# Designing a minibinder against the biofilm growth-associated repressor

How does a small protein hold on to a surface that mixes charged, polar and greasy groups? The site on the biofilm growth-associated repressor is mostly helical, with acidic and basic side chains lying among glutamines, prolines and small nonpolar residues. A binder has to cover it while making up for the water it strips from any polar groups.

The target sequence is: MVTETPLEKPLDIGEIPLPAMEKRATEVAILLKTLAHPARLMLACTLAQGEFSVGELEAKLDIRQPTLSQQLGVLREAGIVDTRREAKQIFYRLAEDKAARLIEALYAIFCAPEENL

The starting 68-residue minibinder is: PLTEEEYYAIFNFYLVYGPDDPELREIALEAFRQLVEDGDEELIEATVELFEFDDPELGEEFREELAQ

In silico complex, binder last:
């Protein structure tokens, strides 16, 4: 009696159906486009290190209002950062684990000192 | 008149999702015209600078609105 024939392993890129892959590519493209601004990239890299109030971000990065709020607003609209209100303050953090991992990788590749590889 | 948060919502939505959408582009342009009428000079200039980087064509159109 012939038992079932083993199926070949799916193509590496085809583990995800094509429509879902195209949707994921669009989401990643929006993320990358949003990060393609020096101020937004610096904000995202700073937020990869922790949760910060607007005042702390202003002090750390020397970005003045209203520009700081506008740049954070773009990051929030794109889903890269999230907010938490505490009394009269707003605290920011990276909203998505994959966005945080991407930003950490960019820092490690381009900004970190190579002496500690 | 719109609040600062309503302006941010319109502009940010356009910049993230709307550059290829002519209807959203027109909504952003009309919002900027309203912002100019409101007279908040700091928000106007910051908005123009934001767009000059992220959508240079619309940013230049905003700059032209200010020159009128």
């Amino acid at each position: 009696m012939v038992t079932e024939t083993p199926l070949e392993k799916p193509l590496d890129i085809g583990e995800i159906p094509l429509p879902a892959m195209e949707k994921r590519a669009t989401e990643v493209a929006i993320l990358l486009k949003t990060l393609a601004h020096p101020a937004r990239l610096m904000l995202a890299c700073t937020l990869a290190q922790g949760e910060f109030s607007v005042g702390e971000l202003e002090a750390k990065l020397d970005i003045r209002q209203p520009t700081l709020s506008q740049q954070l607003g773009v990051l929030r609209e794109a889903g890269i950062v999230d907010t938490r209100r505490e009394a009269k303050q707003i605290f920011y953090r990276l909203a998505e684990d994959k966005a945080a991992r991407l930003i950490e990788a960019l820092y490690a590749i381009f900004c970190a000192p190579e002496e500690n590889l | 008149p719109l609040t600062e948060e309503e302006y941010y919502a319109i502009f940010n939505f356009y910049l993230v999702y709307g550059p290829d959408d002519p209807e959203l582009r027109e909504i952003a342009l009309e919002a900027f015209r309203q912002l100019v009428e409101d007279g908040d000079e700091e928000l106007i200039e910051a908005t123009v600078e934001l767009f000059e980087f992220d959508d240079p064509e619309l940013g230049e159109e905003f700059r032209e609105e200010l020159a009128q």

All structures and binding effects here are computed estimates that experiments would have to confirm.

The binder meets the target through helices 1 and 3. On helix 1, Tyr8 lies against the target's Ser69 and Gln70, while Asn12, Phe13, Val16 and Tyr17 gather around the target's Glu77. Helix 3 runs from the target's Pro66 past Gln70 to His37, Pro38 and Arg40. Each round tests one or more swaps on the incumbent, the best design up to that point.

## Round 1: D54H

Imagine a binder that differs from the starting design only by D54H. How would its affinity compare? It is predicted to be far lower. The binder's Asp54, on helix 3, forms a salt bridge with the target's Arg40, and with histidine there the complex can no longer be modelled reliably. Histidine is bulkier and carries no negative charge, so losing that ion pair is a likely cause. The starting design stays.

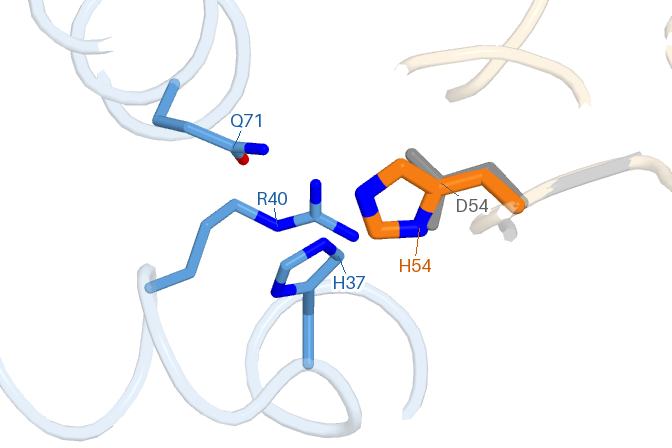
D54H, with the variant overlaid on the earlier pose, shows the old side chain in gray, the new one in orange and the target's His37, Arg40 and Gln71 in blue. These views use one predicted model apiece and draw its polar contacts as dashes; the description keeps to bonds found in a majority of the models.

## Round 2: A9R

Does A9R disrupt association with the target? No, predicted association is essentially unaffected. Neither alanine nor arginine at this helix 1 position keeps a consistent contact with the target, which probably explains why so large a chemical change matters so little. The swap is not kept.

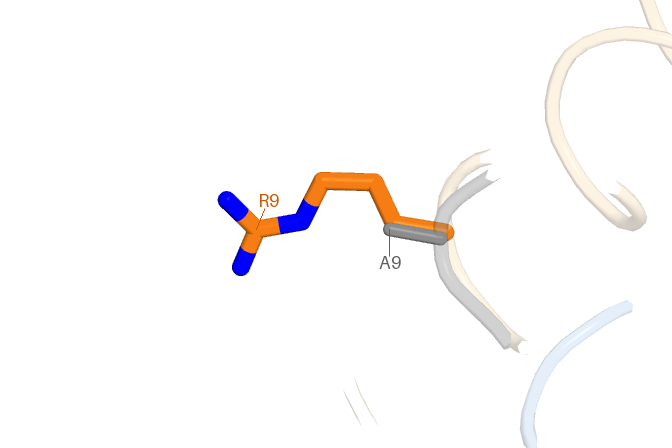
A9R is shown with no target residue near enough to draw.

## Round 3: F13Y

Would F13Y help or hurt the interaction? It is predicted to help, and the variant becomes the incumbent. Both rings rest against the target's Glu77. Tyrosine's hydroxyl may suit the surroundings of a charged side chain better, but no new hydrogen bond appears, so the contacts leave the gain unexplained.

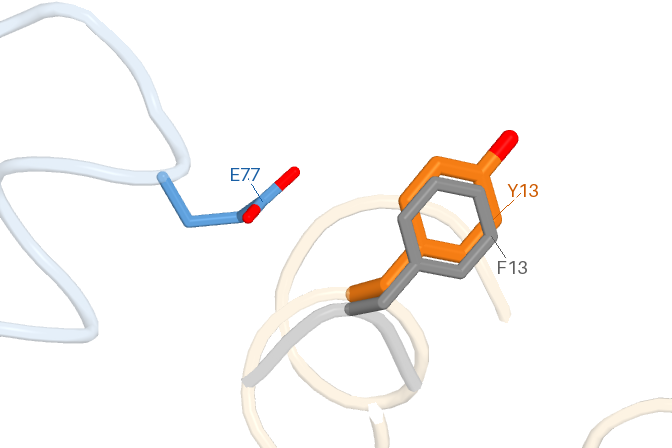
F13Y is shown beside the target's Glu77.

## Round 4: N12R + Y13S + E42V

Is the N12R + Y13S + E42V variant a stronger binder than the incumbent? No, it is predicted to be far weaker, and it is dropped. On helix 1, Arg12 loses the hydrogen bond that Asn12 makes to the backbone of the target's Gly73, and it brings positive charge close to the target's Arg76. Ser13 only grazes Glu77. On helix 3, Val42 sits more fully against the target's Pro66, but the binder's Leu43 leaves that proline and Thr47 loses its hydrogen bond to Gln70. Charge repulsion and the missing ring are both plausible costs, though they cannot be separated here.

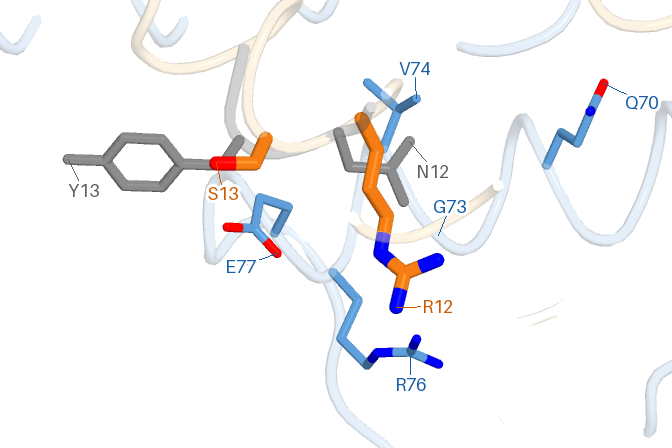
N12R + Y13S is shown with the target's Gly73, Val74, Arg76 and Glu77.

## Round 5: Y8F + Y13F + D54E

Does Y8F + Y13F + D54E improve recognition of the target? No, predicted recognition worsens sharply, and the incumbent stands. The swaps remove hydroxyls from the binder's rings beside Gln70 and Glu77 and lengthen the acid that pairs with Arg40. No dependable binding arrangement emerges, so there are no new contacts to inspect. Y13F undoes the gain of round 3, but the share of each swap is unknown. Changes that look conservative can together be very costly.

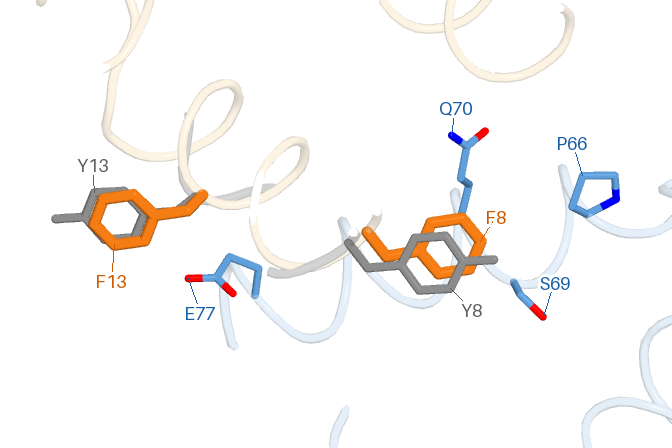
Y8F + Y13F is shown with the target's Ser69, Gln70 and Glu77.

## Round 6: Y13I

Suppose the only change is Y13I. Where would affinity land? The prediction puts it below the incumbent's, so Tyr13 stays. Isoleucine still touches the target's Glu77, yet tyrosine outperforms both it and phenylalanine. A flat ring with a polar tip may cover this glutamate better than a purely hydrocarbon side chain.

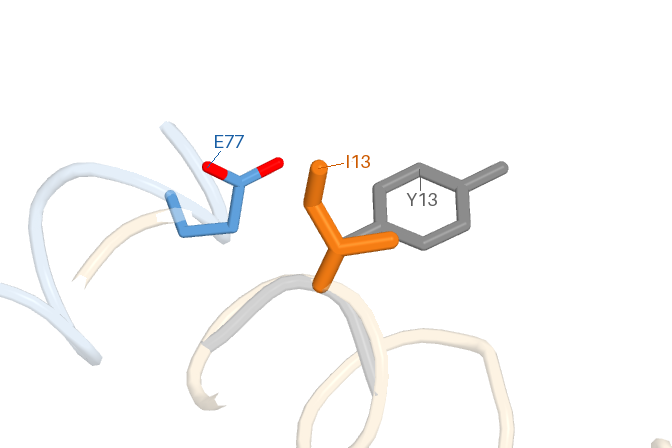
Y13I is shown next to the target's Glu77.

## Round 7: A46N

Does A46N disrupt the association? Yes, the modelled association weakens, and the swap is discarded. Asparagine on helix 3 touches the target's Pro66, as alanine does, but other contacts fall away. The binder's Leu43 leaves Pro66, Thr47 loses its hydrogen bond to Gln70, and Asn12 no longer lies against Gly73. The larger side chain may be nudging the two proteins apart.

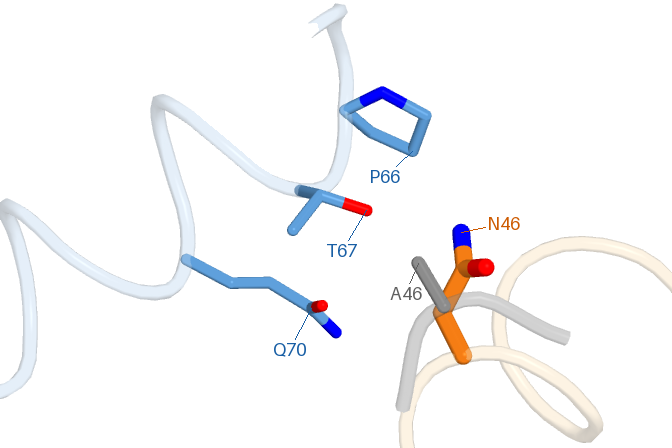
A46N is shown among the target's Pro66, Thr67 and Gln70.

## Round 8: A46S

Would A46S help or hurt? The prediction is that it helps, and Ser46 is carried forward. Serine keeps alanine's contact with the target's Pro66 and adds hydrogen bonds to Thr67 and Gln70. Taken with the asparagine result, this suggests that the spot rewards a polar group only if it is small enough to fit.

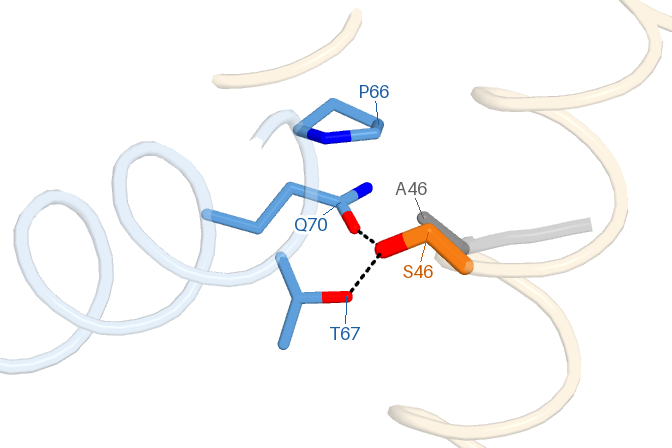
A46S is shown with the target's Pro66, Thr67 and Gln70.

## Round 9: N12A

Does the N12A variant bind more strongly than the incumbent? Yes, it is predicted to be stronger, and it takes over. Alanine gives up Asn12's contact and backbone hydrogen bond with the target's Gly73, while staying against Val74 and Glu77. A small side chain may let helix 1 settle more comfortably, and alanine also favors helix formation. A hydrogen bond is not always worth the residue that supplies it.

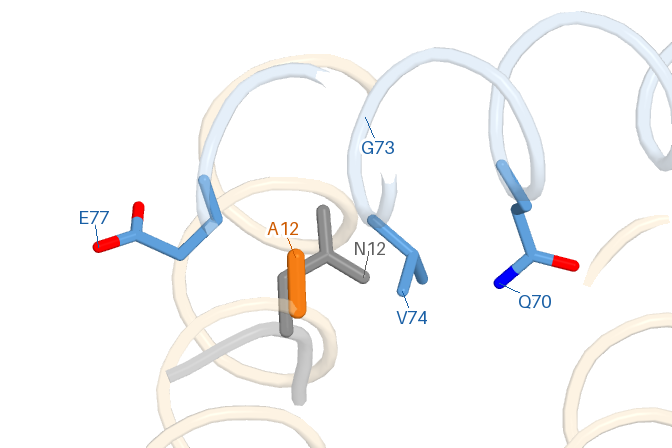
N12A is shown facing the target's Gly73, Val74 and Glu77.

## Round 10: Y17S + E42S + L43R

Does Y17S + E42S + L43R improve recognition? No, computed recognition worsens, and none of the swaps is kept. The binder's Tyr17 lies against the target's Glu77 and hydrogen-bonds to its backbone, whereas Ser17 hardly reaches it. Ser42 likewise only brushes Pro66, and Arg43 keeps leucine's contact with Pro66 but loses Gln70. The binder's Phe53 picks up the target's Ala36, which apparently cannot offset the thinner coverage on both helices.

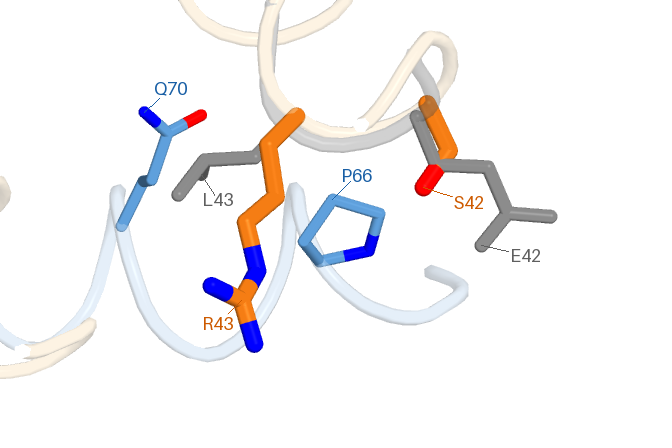
E42S + L43R is shown near the target's Pro66 and Gln70.

## Round 11: A12S

Picture the incumbent with A12S alone. How would its affinity compare? It is expected to be roughly unchanged, so Ala12 stays. Serine keeps the contacts with the target's Val74 and Glu77 and adds a hydrogen bond to the Val74 backbone. That bond may only repay the cost of taking a hydroxyl out of water.

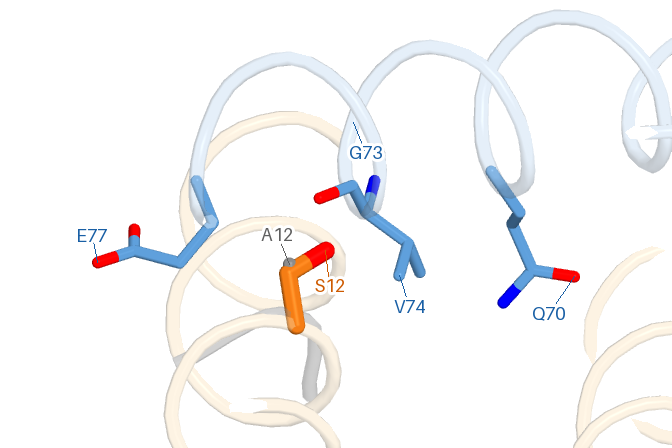
A12S is shown with the target's Gly73, Val74 and Glu77.

## Round 12: Y8I + A9R + Y17H

Does Y8I + A9R + Y17H disrupt association? No, it is predicted to promote it, and all three helix 1 swaps enter the incumbent. Ile8 lies against the target's Ser69 and Gln70, as tyrosine does. His17 stays against Glu77 and hydrogen-bonds to that residue, replacing tyrosine's bond to its backbone. Arg9 sits near the target's Arg76, a like-charge pairing that would normally be a liability. Since A9R alone is neutral in round 2, the gain more plausibly comes from the other swaps, but neither is tested alone.

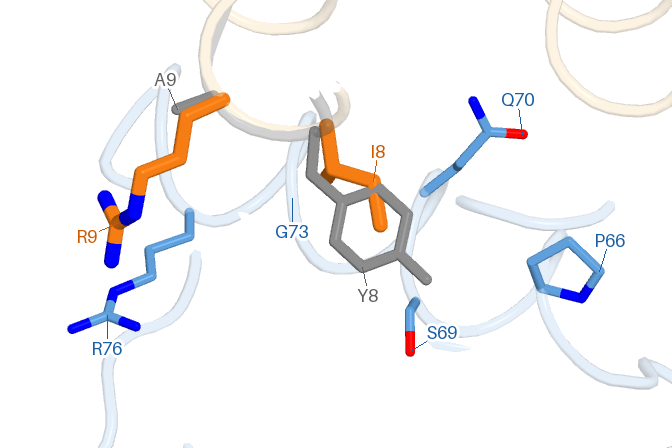
Y8I + A9R is shown with the target's Ser69, Gln70 and Arg76.

## Round 13: A12S

Would A12S help or hurt in this altered helix 1? Neither, really, according to the prediction, and alanine remains. Ser12 again hydrogen-bonds to the backbone of the target's Val74 and touches Val74 and Glu77. Matching results in two backgrounds suggest that small size matters more here than the extra bond.

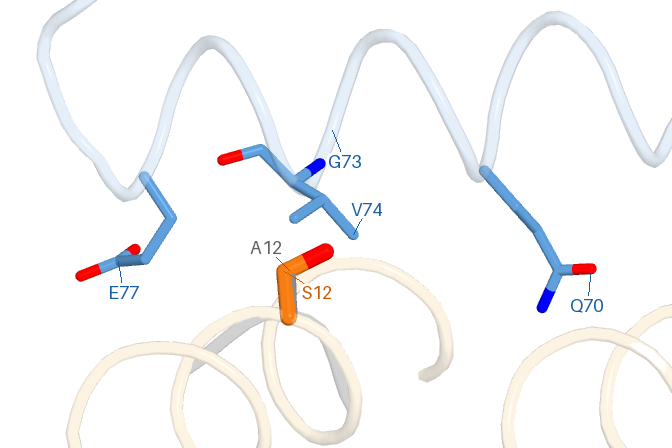
A12S is shown in the updated binder, beside the target's Val74 and Glu77.

## Round 14: A12N + S46D + L50F

Is A12N + S46D + L50F a stronger binder? No, its predicted binding is much weaker, and it is set aside. Asn12 touches the target's Val74 but not Glu77. Asp46 touches Pro66 but lacks serine's hydrogen bonds to Thr67 and Gln70. Phe50, on helix 3, extends leucine's contact with Gln70 to Gln71 and Val74, while the binder's Ile8 loses Ser69, and Glu42 and Leu43 lose Pro66. All three swaps add bulk, so crowding is a reasonable inference, although Phe50 cannot be judged separately.

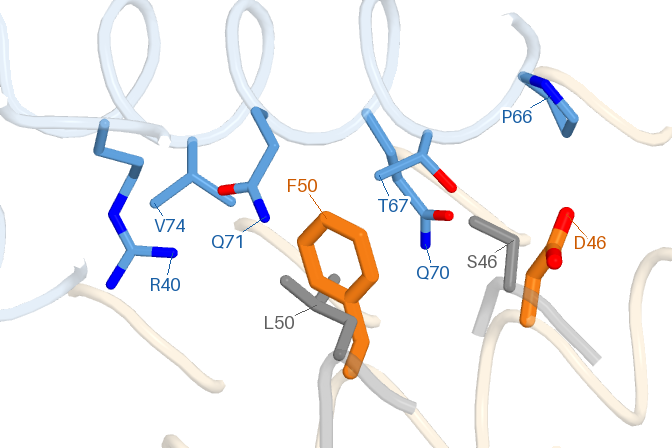
S46D + L50F is shown with the target's Pro66, Thr67, Gln70, Gln71 and Val74.

## Round 15: P19Q

Does P19Q improve recognition of the target? No, predicted recognition is about the same, and Pro19 stays. In this binder loop, proline just skims the target's Lys33, whereas glutamine hydrogen-bonds to it. A bond between flexible side chains at the edge of an interface probably gains little over their bonds to water.

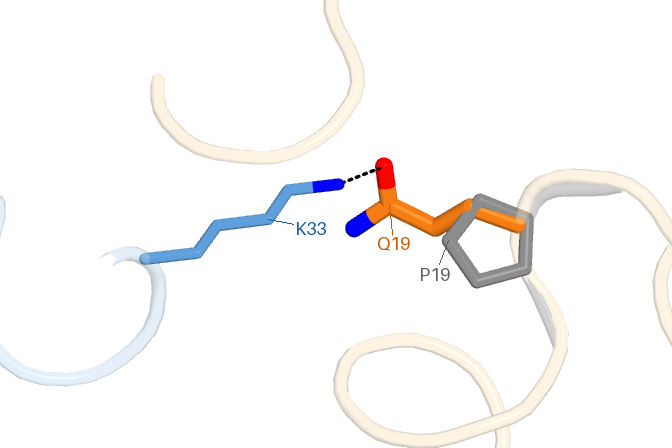
P19Q is shown beside the target's Lys33.

## Round 16: L43F

Imagine changing only L43F. What happens to affinity? It is predicted to fall steeply, and the swap is rejected. The binder's Leu43 nestles against the target's Pro66 and Gln70, but phenylalanine finds no lasting contact and the binder shifts position. Glu42 loses Pro66, Ser46 loses its hydrogen bond to Thr67, and Leu50 loses Gln70. The rigid ring seems unable to fit where leucine does, even though both are hydrophobic.

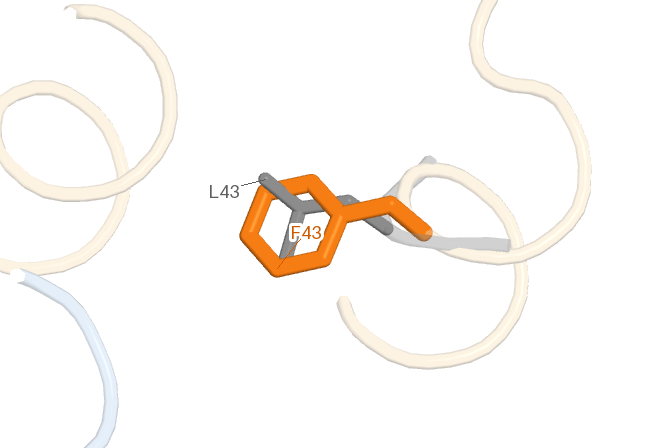
L43F is shown with the earlier binder overlaid on the variant's pose and no target residue near enough to draw.

## Round 17: E4S + I8V + F53M

Does E4S + I8V + F53M disrupt association? Yes, predicted association is weaker, and the incumbent holds. On helix 1, Ser4 loses glutamate's faint contact with the target's Pro66, and the shorter Val8 keeps Gln70 but loses Ser69. On helix 3, Met53 touches His37 but loses the contact that phenylalanine makes with Pro38. The binder's Asp54 gains a hydrogen bond to His37, which seems too little to make up for the reduced packing.

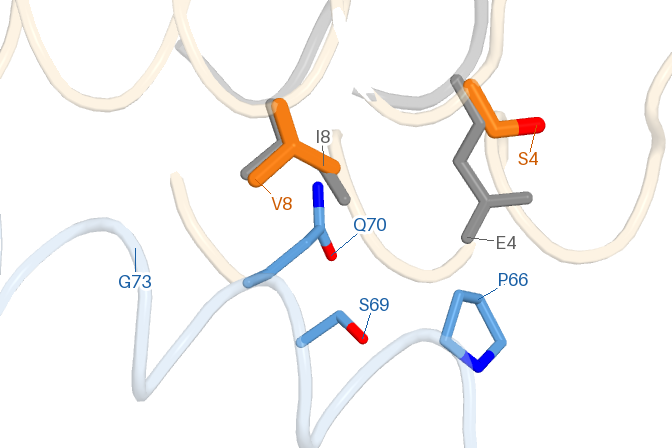
E4S + I8V is shown with the target's Pro66, Ser69 and Gln70.

## What this target wants from a binder

The best design overall comes from round 12. It carries Y8I + A9R + N12A + F13Y + Y17H + A46S, has a confidently modelled interface and is predicted to bind far better than the start.

Its sequence is: PLTEEEYIRIFAYYLVHGPDDPELREIALEAFRQLVEDGDEELIESTVELFEFDDPELGEEFREELAQ

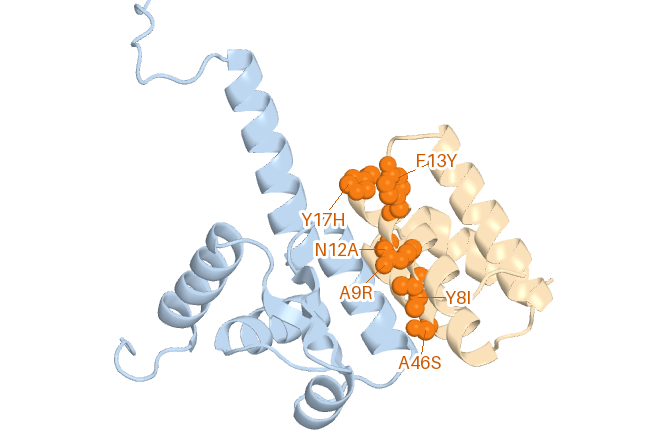
The whole final complex shows the target in pale blue and the binder in pale orange, with side chains that differ from the start as orange spheres.

On the binder's helix 1, the predictions favor alanine or serine at position 12, against the target's Val74 and Glu77, and tyrosine at position 13. Val16 and the hydrogen-bonding His17 complete the cover around Glu77, while Ile8 spans Ser69 and Gln70. His17 and Ile8 are supported only as part of a combination, and Arg9 may simply be tolerated.

On helix 3, they favor leucine at position 43, against the target's Pro66 and Gln70, a small serine at 46 to bond with Thr67 and Gln70, and aspartate at 54 to pair with Arg40. Thr47 and Leu50 also engage Gln70, and Phe53 covers His37 and Pro38, though none of these is tested alone.

The predictions argue against an aromatic ring at 43, extra bulk at 12 or 46, and giving up the tyrosine at 13 or the aspartate at 54. Added hydrogen bonds at 12 and 19 bring no clear predicted gain, so the guiding aim is a side chain that fits its space and leaves its neighbors' contacts intact.